# Side-chain swaps in a minibinder against a bacterial Appr-1-p processing protein

The binder covered a patch of β-strands, helices and loops on a bacterial Appr-1-p processing protein, where aromatic and aliphatic side chains lay among charged ones.

Target sequence: MKENNPKFIKGDILSKNITGHELIICQQVNCKGVMGAGLAKQIRDQFPRLYEKYRQKCLTTRNSNELLGEVQFYFTYGDQPGMDFIIANIFGQDGYGRDKCYTDYTALRKGLKEVRKVATPLPARTLTTVRIPYGMGCGLAGGKWETVCQIIKEELIAYGIPVEIWRMSL

Starting 84-residue minibinder: EETFKKVKKEIKKLIEKLDFSDDDDSELDEILLKVYEKYKELQYYDKNDDILGKFIKKFIKKSQTSKNIDELENYQKELLKKLE

This is the structural model for those sequences.
Amino acid sequence: MKENNPKFIKGDILSKNITGHELIICQQVNCKGVMGAGLAKQIRDQFPRLYEKYRQKCLTTRNSNELLGEVQFYFTYGDQPGMDFIIANIFGQDGYGRDKCYTDYTALRKGLKEVRKVATPLPARTLTTVRIPYGMGCGLAGGKWETVCQIIKEELIAYGIPVEIWRMSL
Amino acid sequence: EETFKKVKKEIKKLIEKLDFSDDDDSELDEILLKVYEKYKELQYYDKNDDILGKFIKKFIKKSQTSKNIDELENYQKELLKKLE
């Protein structure tokens, strides 16, 4: 039998939540206050107050690397059922660029531990599902997906937290 | 019962700390996260079909998106009455 955790889902990670669970959607962010490409740009464009708060946190932190391993949680606003979710900005890299690996695996692991604390299964009416974009911390950030997957397994899946890995059709 | 009242009291204390007049949202965001964590615990013990929990969740969302301070302070006051 195939393992049901994580689930691999094709689509837009910001899609409506149909599970009846509480929902946390993760992304990796830099400590410099820039959401310029990919999912980060999509989130910035759709949730301008999220970007404002994220940028302010980066700009008011004296040494940006102090943010590594922190998570900034944002509760989305919406009257529509299933569109209420939490976005977790995981400070998994200090800078950004195309010239080297910027992903800090220790910071990413620390950040996923913080997501776990918010998602921890409690005696609750509903579970909390965690959505993670395929290739988080990879691509431009330079991380290795197999390493990120192992961290996700160790910090979330091993604790019984439902995880969905979302990938656009490409 | 006893646990429900304790969790309610903890949430009430967190809500009392909220100050919407500050331009820096960092303290507000930290408090709202703690309220969210306690809301899940409250939701489990609430035998009234999660009415109070739903009100808390709506308040959290409004607190992050509204810039109308008078509206937020009124919601805060109303929520504090419901938490008594």

At the outset, binder L33, Y36 and I60 rested on the nonpolar surface formed by target F73, F75, I86 and V118. Salt bridges joined binder D25 and D29 to target K53, and binder K57 to target E22.

All structures and outcomes here were computed, and none was tested by experiment. Each variant was made from, and compared with, the best design so far, called the reference. Swaps always refer to binder residues.

## D25N and K57R

D25 in helix 2 paired with target K53, and K57 in helix 3 with target E22. The calculation was indifferent to the two swaps, and the starting design remained the reference. N25 only grazed target K53, while R57 kept its salt bridge. The charge at position 25 may have been dispensable because binder D29 paired with the same lysine.

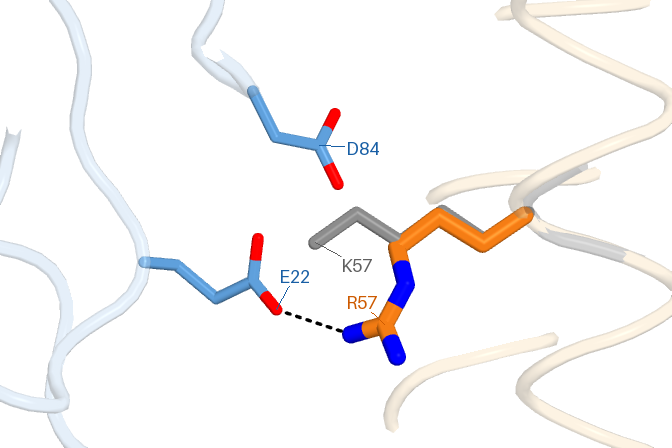
K57R beside target E22 and D84, with the old side chain gray, the new one orange and target residues blue. In every panel, a dashed line is a polar contact in that particular model; only those that persist from model to model count as bonds in the text.

## Y44V and K62V

Y44 in helix 2 lay against target P123 and A124, whereas K62 in helix 3 had no lasting target contact. This variant outperformed the reference in silico and replaced it. V44 touched the same loop residues, V62 found no steady partner, and binder Q43 lost its backbone hydrogen bond to target R125. These contacts did not explain the gain.

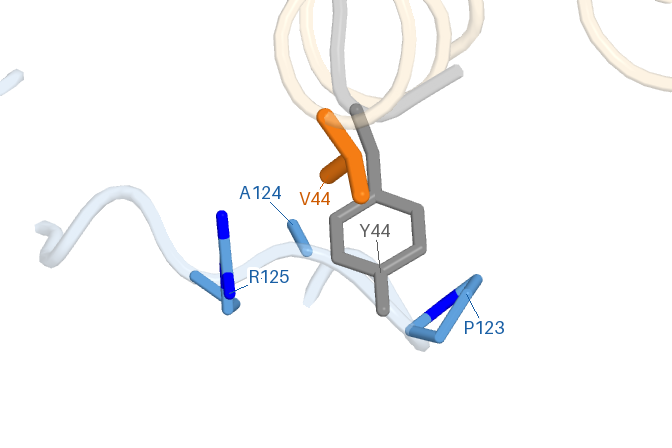
Y44V with target P123, A124 and R125.

## K40L and Q64A

K40 in helix 2 hydrogen-bonded to target T128 and the backbone of target V118. Q64 in helix 3 leaned on target Y74 and F75 and made backbone-mediated hydrogen bonds with target R49 and F75. The modelled interface deteriorated, and both swaps were dropped.

L40 met target E22, while A64 made only a backbone hydrogen bond to target K53. Binder D25 lost its salt bridge, and binder K61 its contact with target T76. Alanine was probably too short to cover the aromatic pair, though this variant did not separate the swaps.

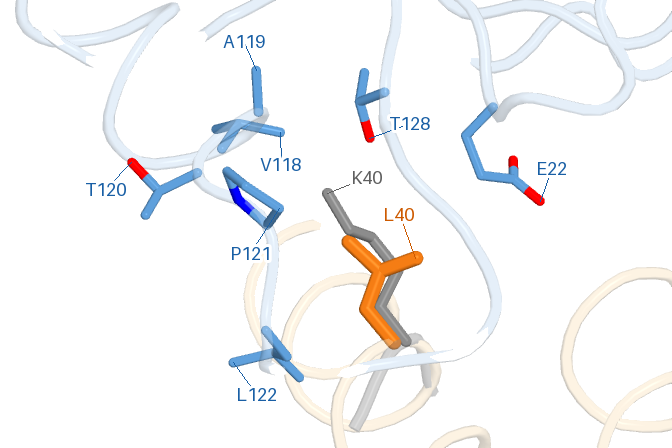
K40L among target residues including E22, V118, P121 and T128.

## L32M and K40S

L32 in helix 2 brushed target F75, and K40 bonded to target V118 and T128. The calculation disfavored the pair, leaving the reference unchanged. M32 had no persistent contact, and S40 touched target P121. Binder Y36 parted from target E22, and binder K57 from target D84. Serine plausibly lacked the reach to replace lysine's interactions.

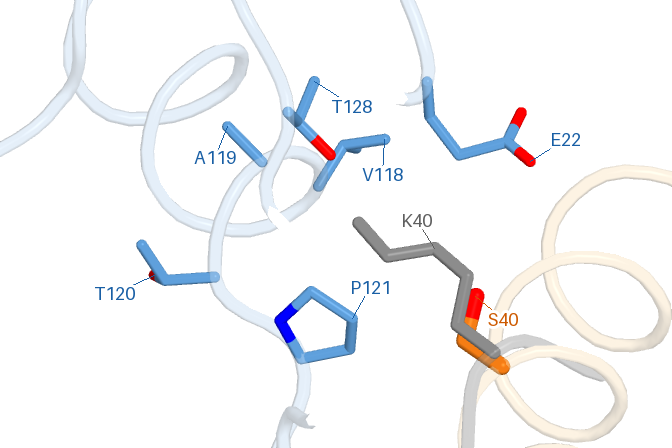
K40S near target E22, V118, P121 and T128.

## V44Y and K61G

V44, here returned to tyrosine, sat on target P123 and A124, and K61 in helix 3 on target T76 and Y77. The result was superior by the score and became the reference, now differing from the start by K61G and K62V.

Y44 kept the loop contacts, and G61 only skimmed target F75, Y77 and G78. Binder Y39 gained a hydrogen bond to target E22, binder Q43 recovered its bond to target R125, and binder Y45 reached target P123. Removing the long lysine may have let the helices settle differently, but the restored tyrosine could also have contributed.

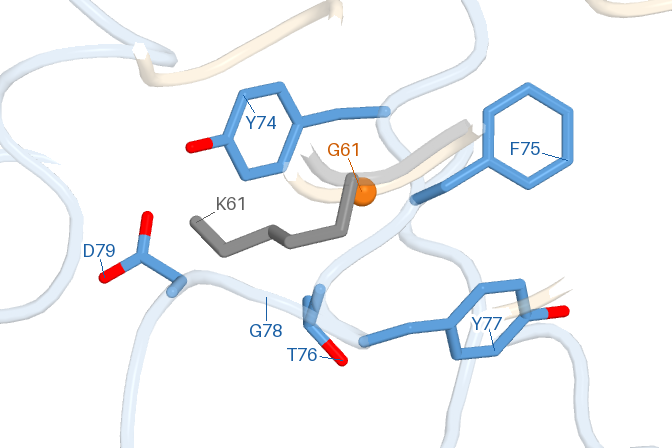
K61G alongside target residues Y74 through D79.

## K57R and T65S

K57 bridged to target E22 and D84 and rested on target Y77, while T65 in helix 3 touched target D79. The modelled interface held about level, and neither swap was kept. R57 reproduced lysine's contacts, and S65 hydrogen-bonded to target D79. Binder K67 gained contact with target R49 as binder K40 lost its bond to target V118. Either cation seemed to suit the acidic pair.

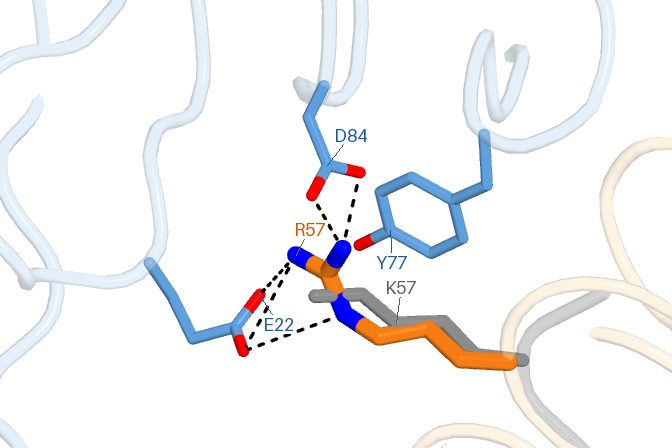
K57R with target E22, Y77 and D84.

## Y36W and G61A

Y36 in helix 2 hydrogen-bonded to target E22 and nestled against it and target F75, Y77, I86 and V118. G61 lightly touched target F75, Y77 and G78. Together the swaps were predicted to destabilize the complex and were discarded.

W36 reached target P121 but lost the hydrogen bond and the contact with target Y77, while A61 pressed on target F75 and Y77. Binder K40 moved from target V118 to target E22 and T126, and binder K57 left target Y77. Added bulk at either position may have displaced these neighbors.

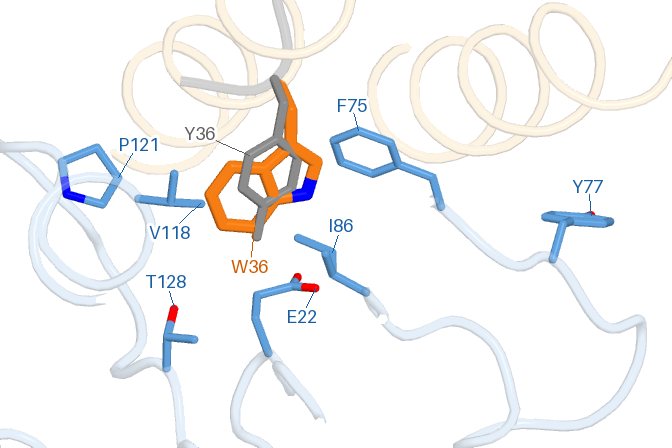
Y36W amid target residues including E22, F75, Y77, I86 and V118.

## L32Y and V62H

L32 made only glancing contact with target F75, as did V62 with target G78. In silico the variant roughly tied with the reference, which stayed. Y32 still scarcely reached target F75, and H62 grazed target Y77, suggesting that both rings were accommodated without adding useful packing.

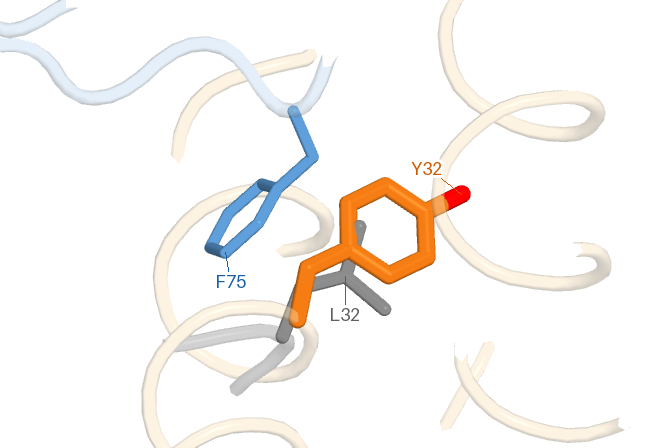
L32Y next to target F75.

## K40L and Q64I

K40 bonded to the backbone of target V118 and touched target P121. Q64 covered target Y74 and F75, with hydrogen bonds to target R49 and F75. The calculation favored this variant, and both swaps entered the reference.

L40 lay against target E22 and P121. I64 retained the aromatic contacts and the backbone bond to target R49, but not the bond to target F75. Binder Y39 gained packing with target E22, and binder T65 with target G78, while binder Y36 released target E22 and Y77. Since K40L had fared poorly alongside alanine, a larger nonpolar residue at position 64 probably mattered, although the reference had changed in between.

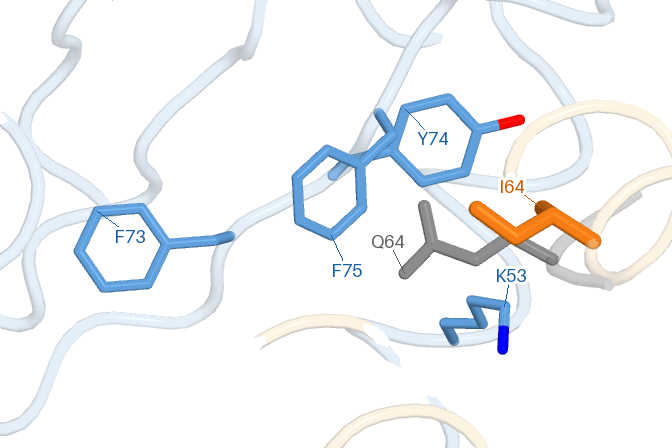
Q64I with target K53, F73, Y74 and F75.

## L33Y and E37D

In helix 2, L33 sat against target F73 and V118, and E37 just reached target V118. The variant was far inferior by the score and was not retained. It could not be placed on the target with confidence, so its contacts were unknown. Tyrosine may have been too large for the leucine site, and aspartate generally supports helices less well than glutamate.

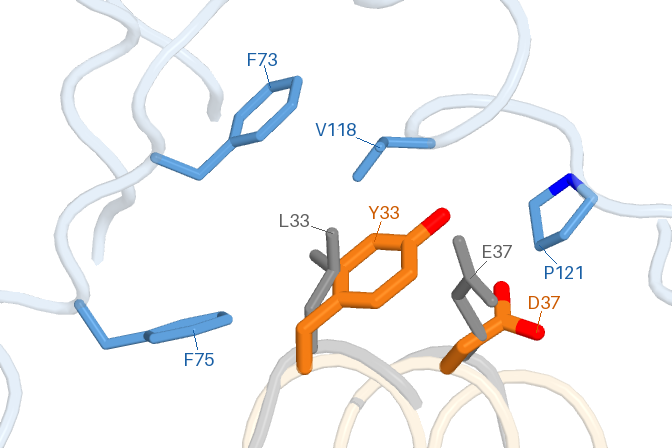
L33Y and E37D, laid onto the earlier design's pose, with target F73, F75, V118 and P121.

## L32A and L40I

L32 skimmed target F75, and L40 rested on target E22 and P121. The modelled interface deteriorated sharply, so both leucines stayed. A32 and I40 kept the same partners, binder Y36 regained target Y77, and binder T65 lost its packing with target G78. Such small changes did not account for so large a decline.

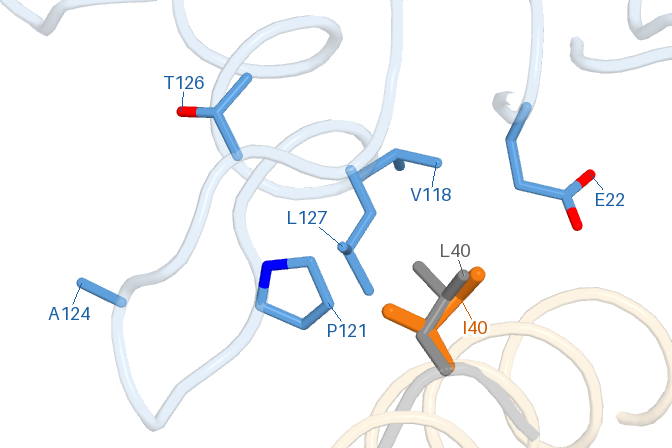
L40I near target E22, V118, P121 and T126.

## E41I and K47S

E41 in helix 2 touched target P123, while K47 in the following loop had no stable target partner. This pair underperformed by a wide margin in silico and was set aside. I41 still met target P123 and S47 remained unengaged, leaving the loss unexplained by contacts.

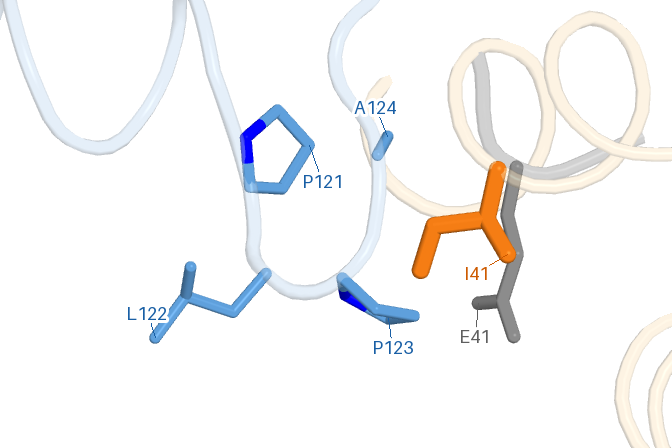
E41I beside target P121, L122, P123 and A124.

## I64A and K82L

I64 covered target Y74 and F75 and made a backbone hydrogen bond to target R49. K82 in helix 4 made no sustained target contact. The variant was inferior by the score, and the reference stood.

A64 made only a backbone hydrogen bond to target K53, and L82 gained no partner. Binder D25 lost its salt bridge, and binder T65 its packing with target G78. Alanine had again given up the aromatic pair, supporting the inference that position 64 needed a larger side chain.

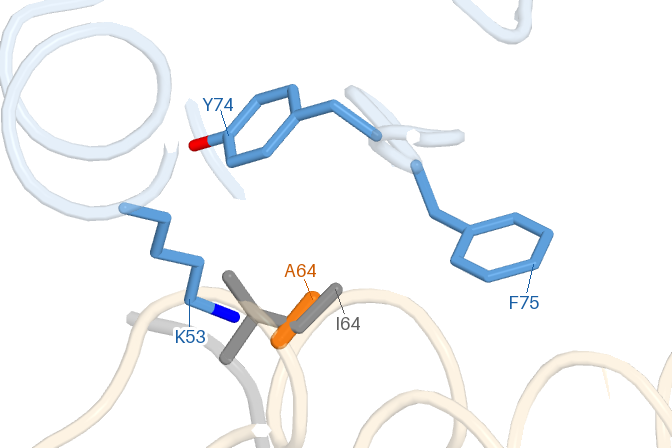
I64A with target K53, Y74 and F75.

## L33M and K57Q

L33 contacted target F73 and V118, while K57 paired with target E22 and D84 and lay along target Y77. The calculation strongly disfavored the swaps, and neither was carried forward. No reliable binding geometry emerged. Neutral glutamine could not have preserved the salt bridges as arginine had, but a poor fit of methionine was also possible.

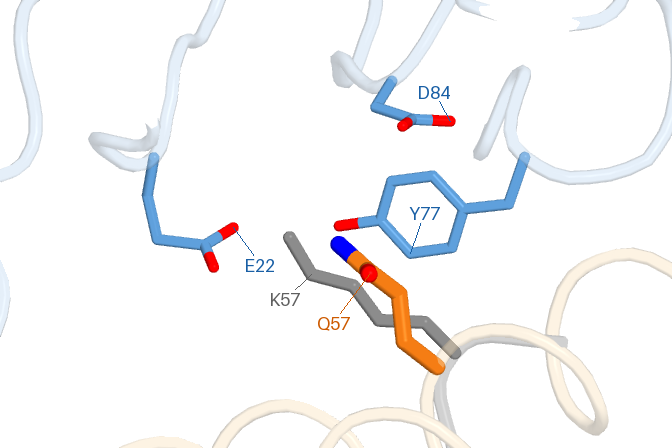
K57Q with target E22, Y77 and D84.

## L32K and L40I

L32 lay at the fringe of target F75, and L40 against target E22 and P121. These swaps were predicted to destabilize the complex greatly and were rejected. K32 still grazed target F75, but I40 lost target P121, the binder shifted, and binder I64 disengaged from target R49, Y74 and F75. β-branched isoleucine may have fitted this helical site poorly, although both L40I variants also replaced L32.

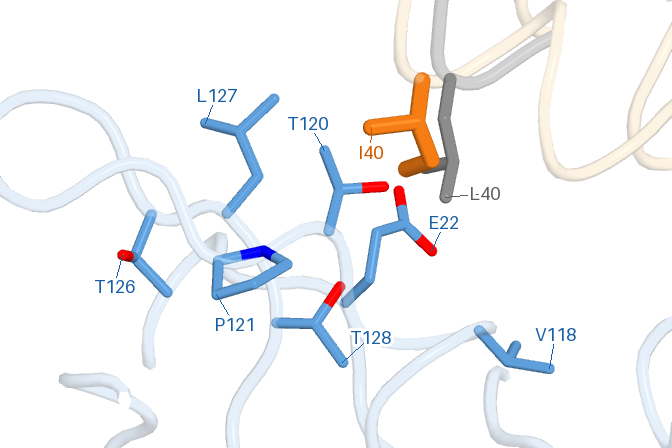
L40I among target residues including E22, V118, P121 and T128.

## The design with K40L, K61G, K62V and Q64I

The best design overall carried these four swaps. It far outperformed the start in silico, and its interface was predicted with confidence.

Final sequence: EETFKKVKKEIKKLIEKLDFSDDDDSELDEILLKVYEKYLELQYYDKNDDILGKFIKKFIGVSITSKNIDELENYQKELLKKLE

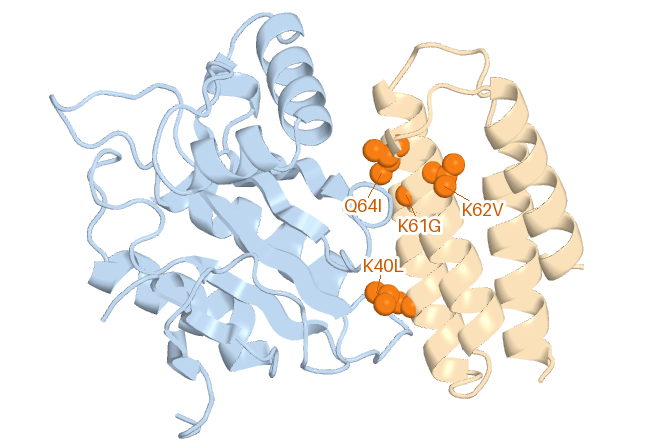
The final complex, with the target pale blue, the binder pale orange and side chains that differ from the start as orange spheres.

The predictions favored nonpolar coverage of target F73, Y74, F75, Y77, I86 and V118 by binder L33, Y36, I60 and I64, extended to target P121 by binder L40. Around this core, they favored designs with lysine or arginine at binder position 57 facing target E22 and D84. The best design also placed binder Y39 at target E22, binder E41 at target P123 and binder T65 at target G78 and D79, with glycine at binder position 61. Binder D25 and D29 faced target K53, though the charge of D25 appeared optional.

The calculation disfavored variants with alanine at binder position 64, serine or isoleucine at 40, tryptophan at 36, isoleucine at 41, glutamine at 57, or tyrosine or methionine at 33. Each came with a second swap, so these warnings remained inferences, best supported for alanine at 64 and isoleucine at 40, where the outcome recurred.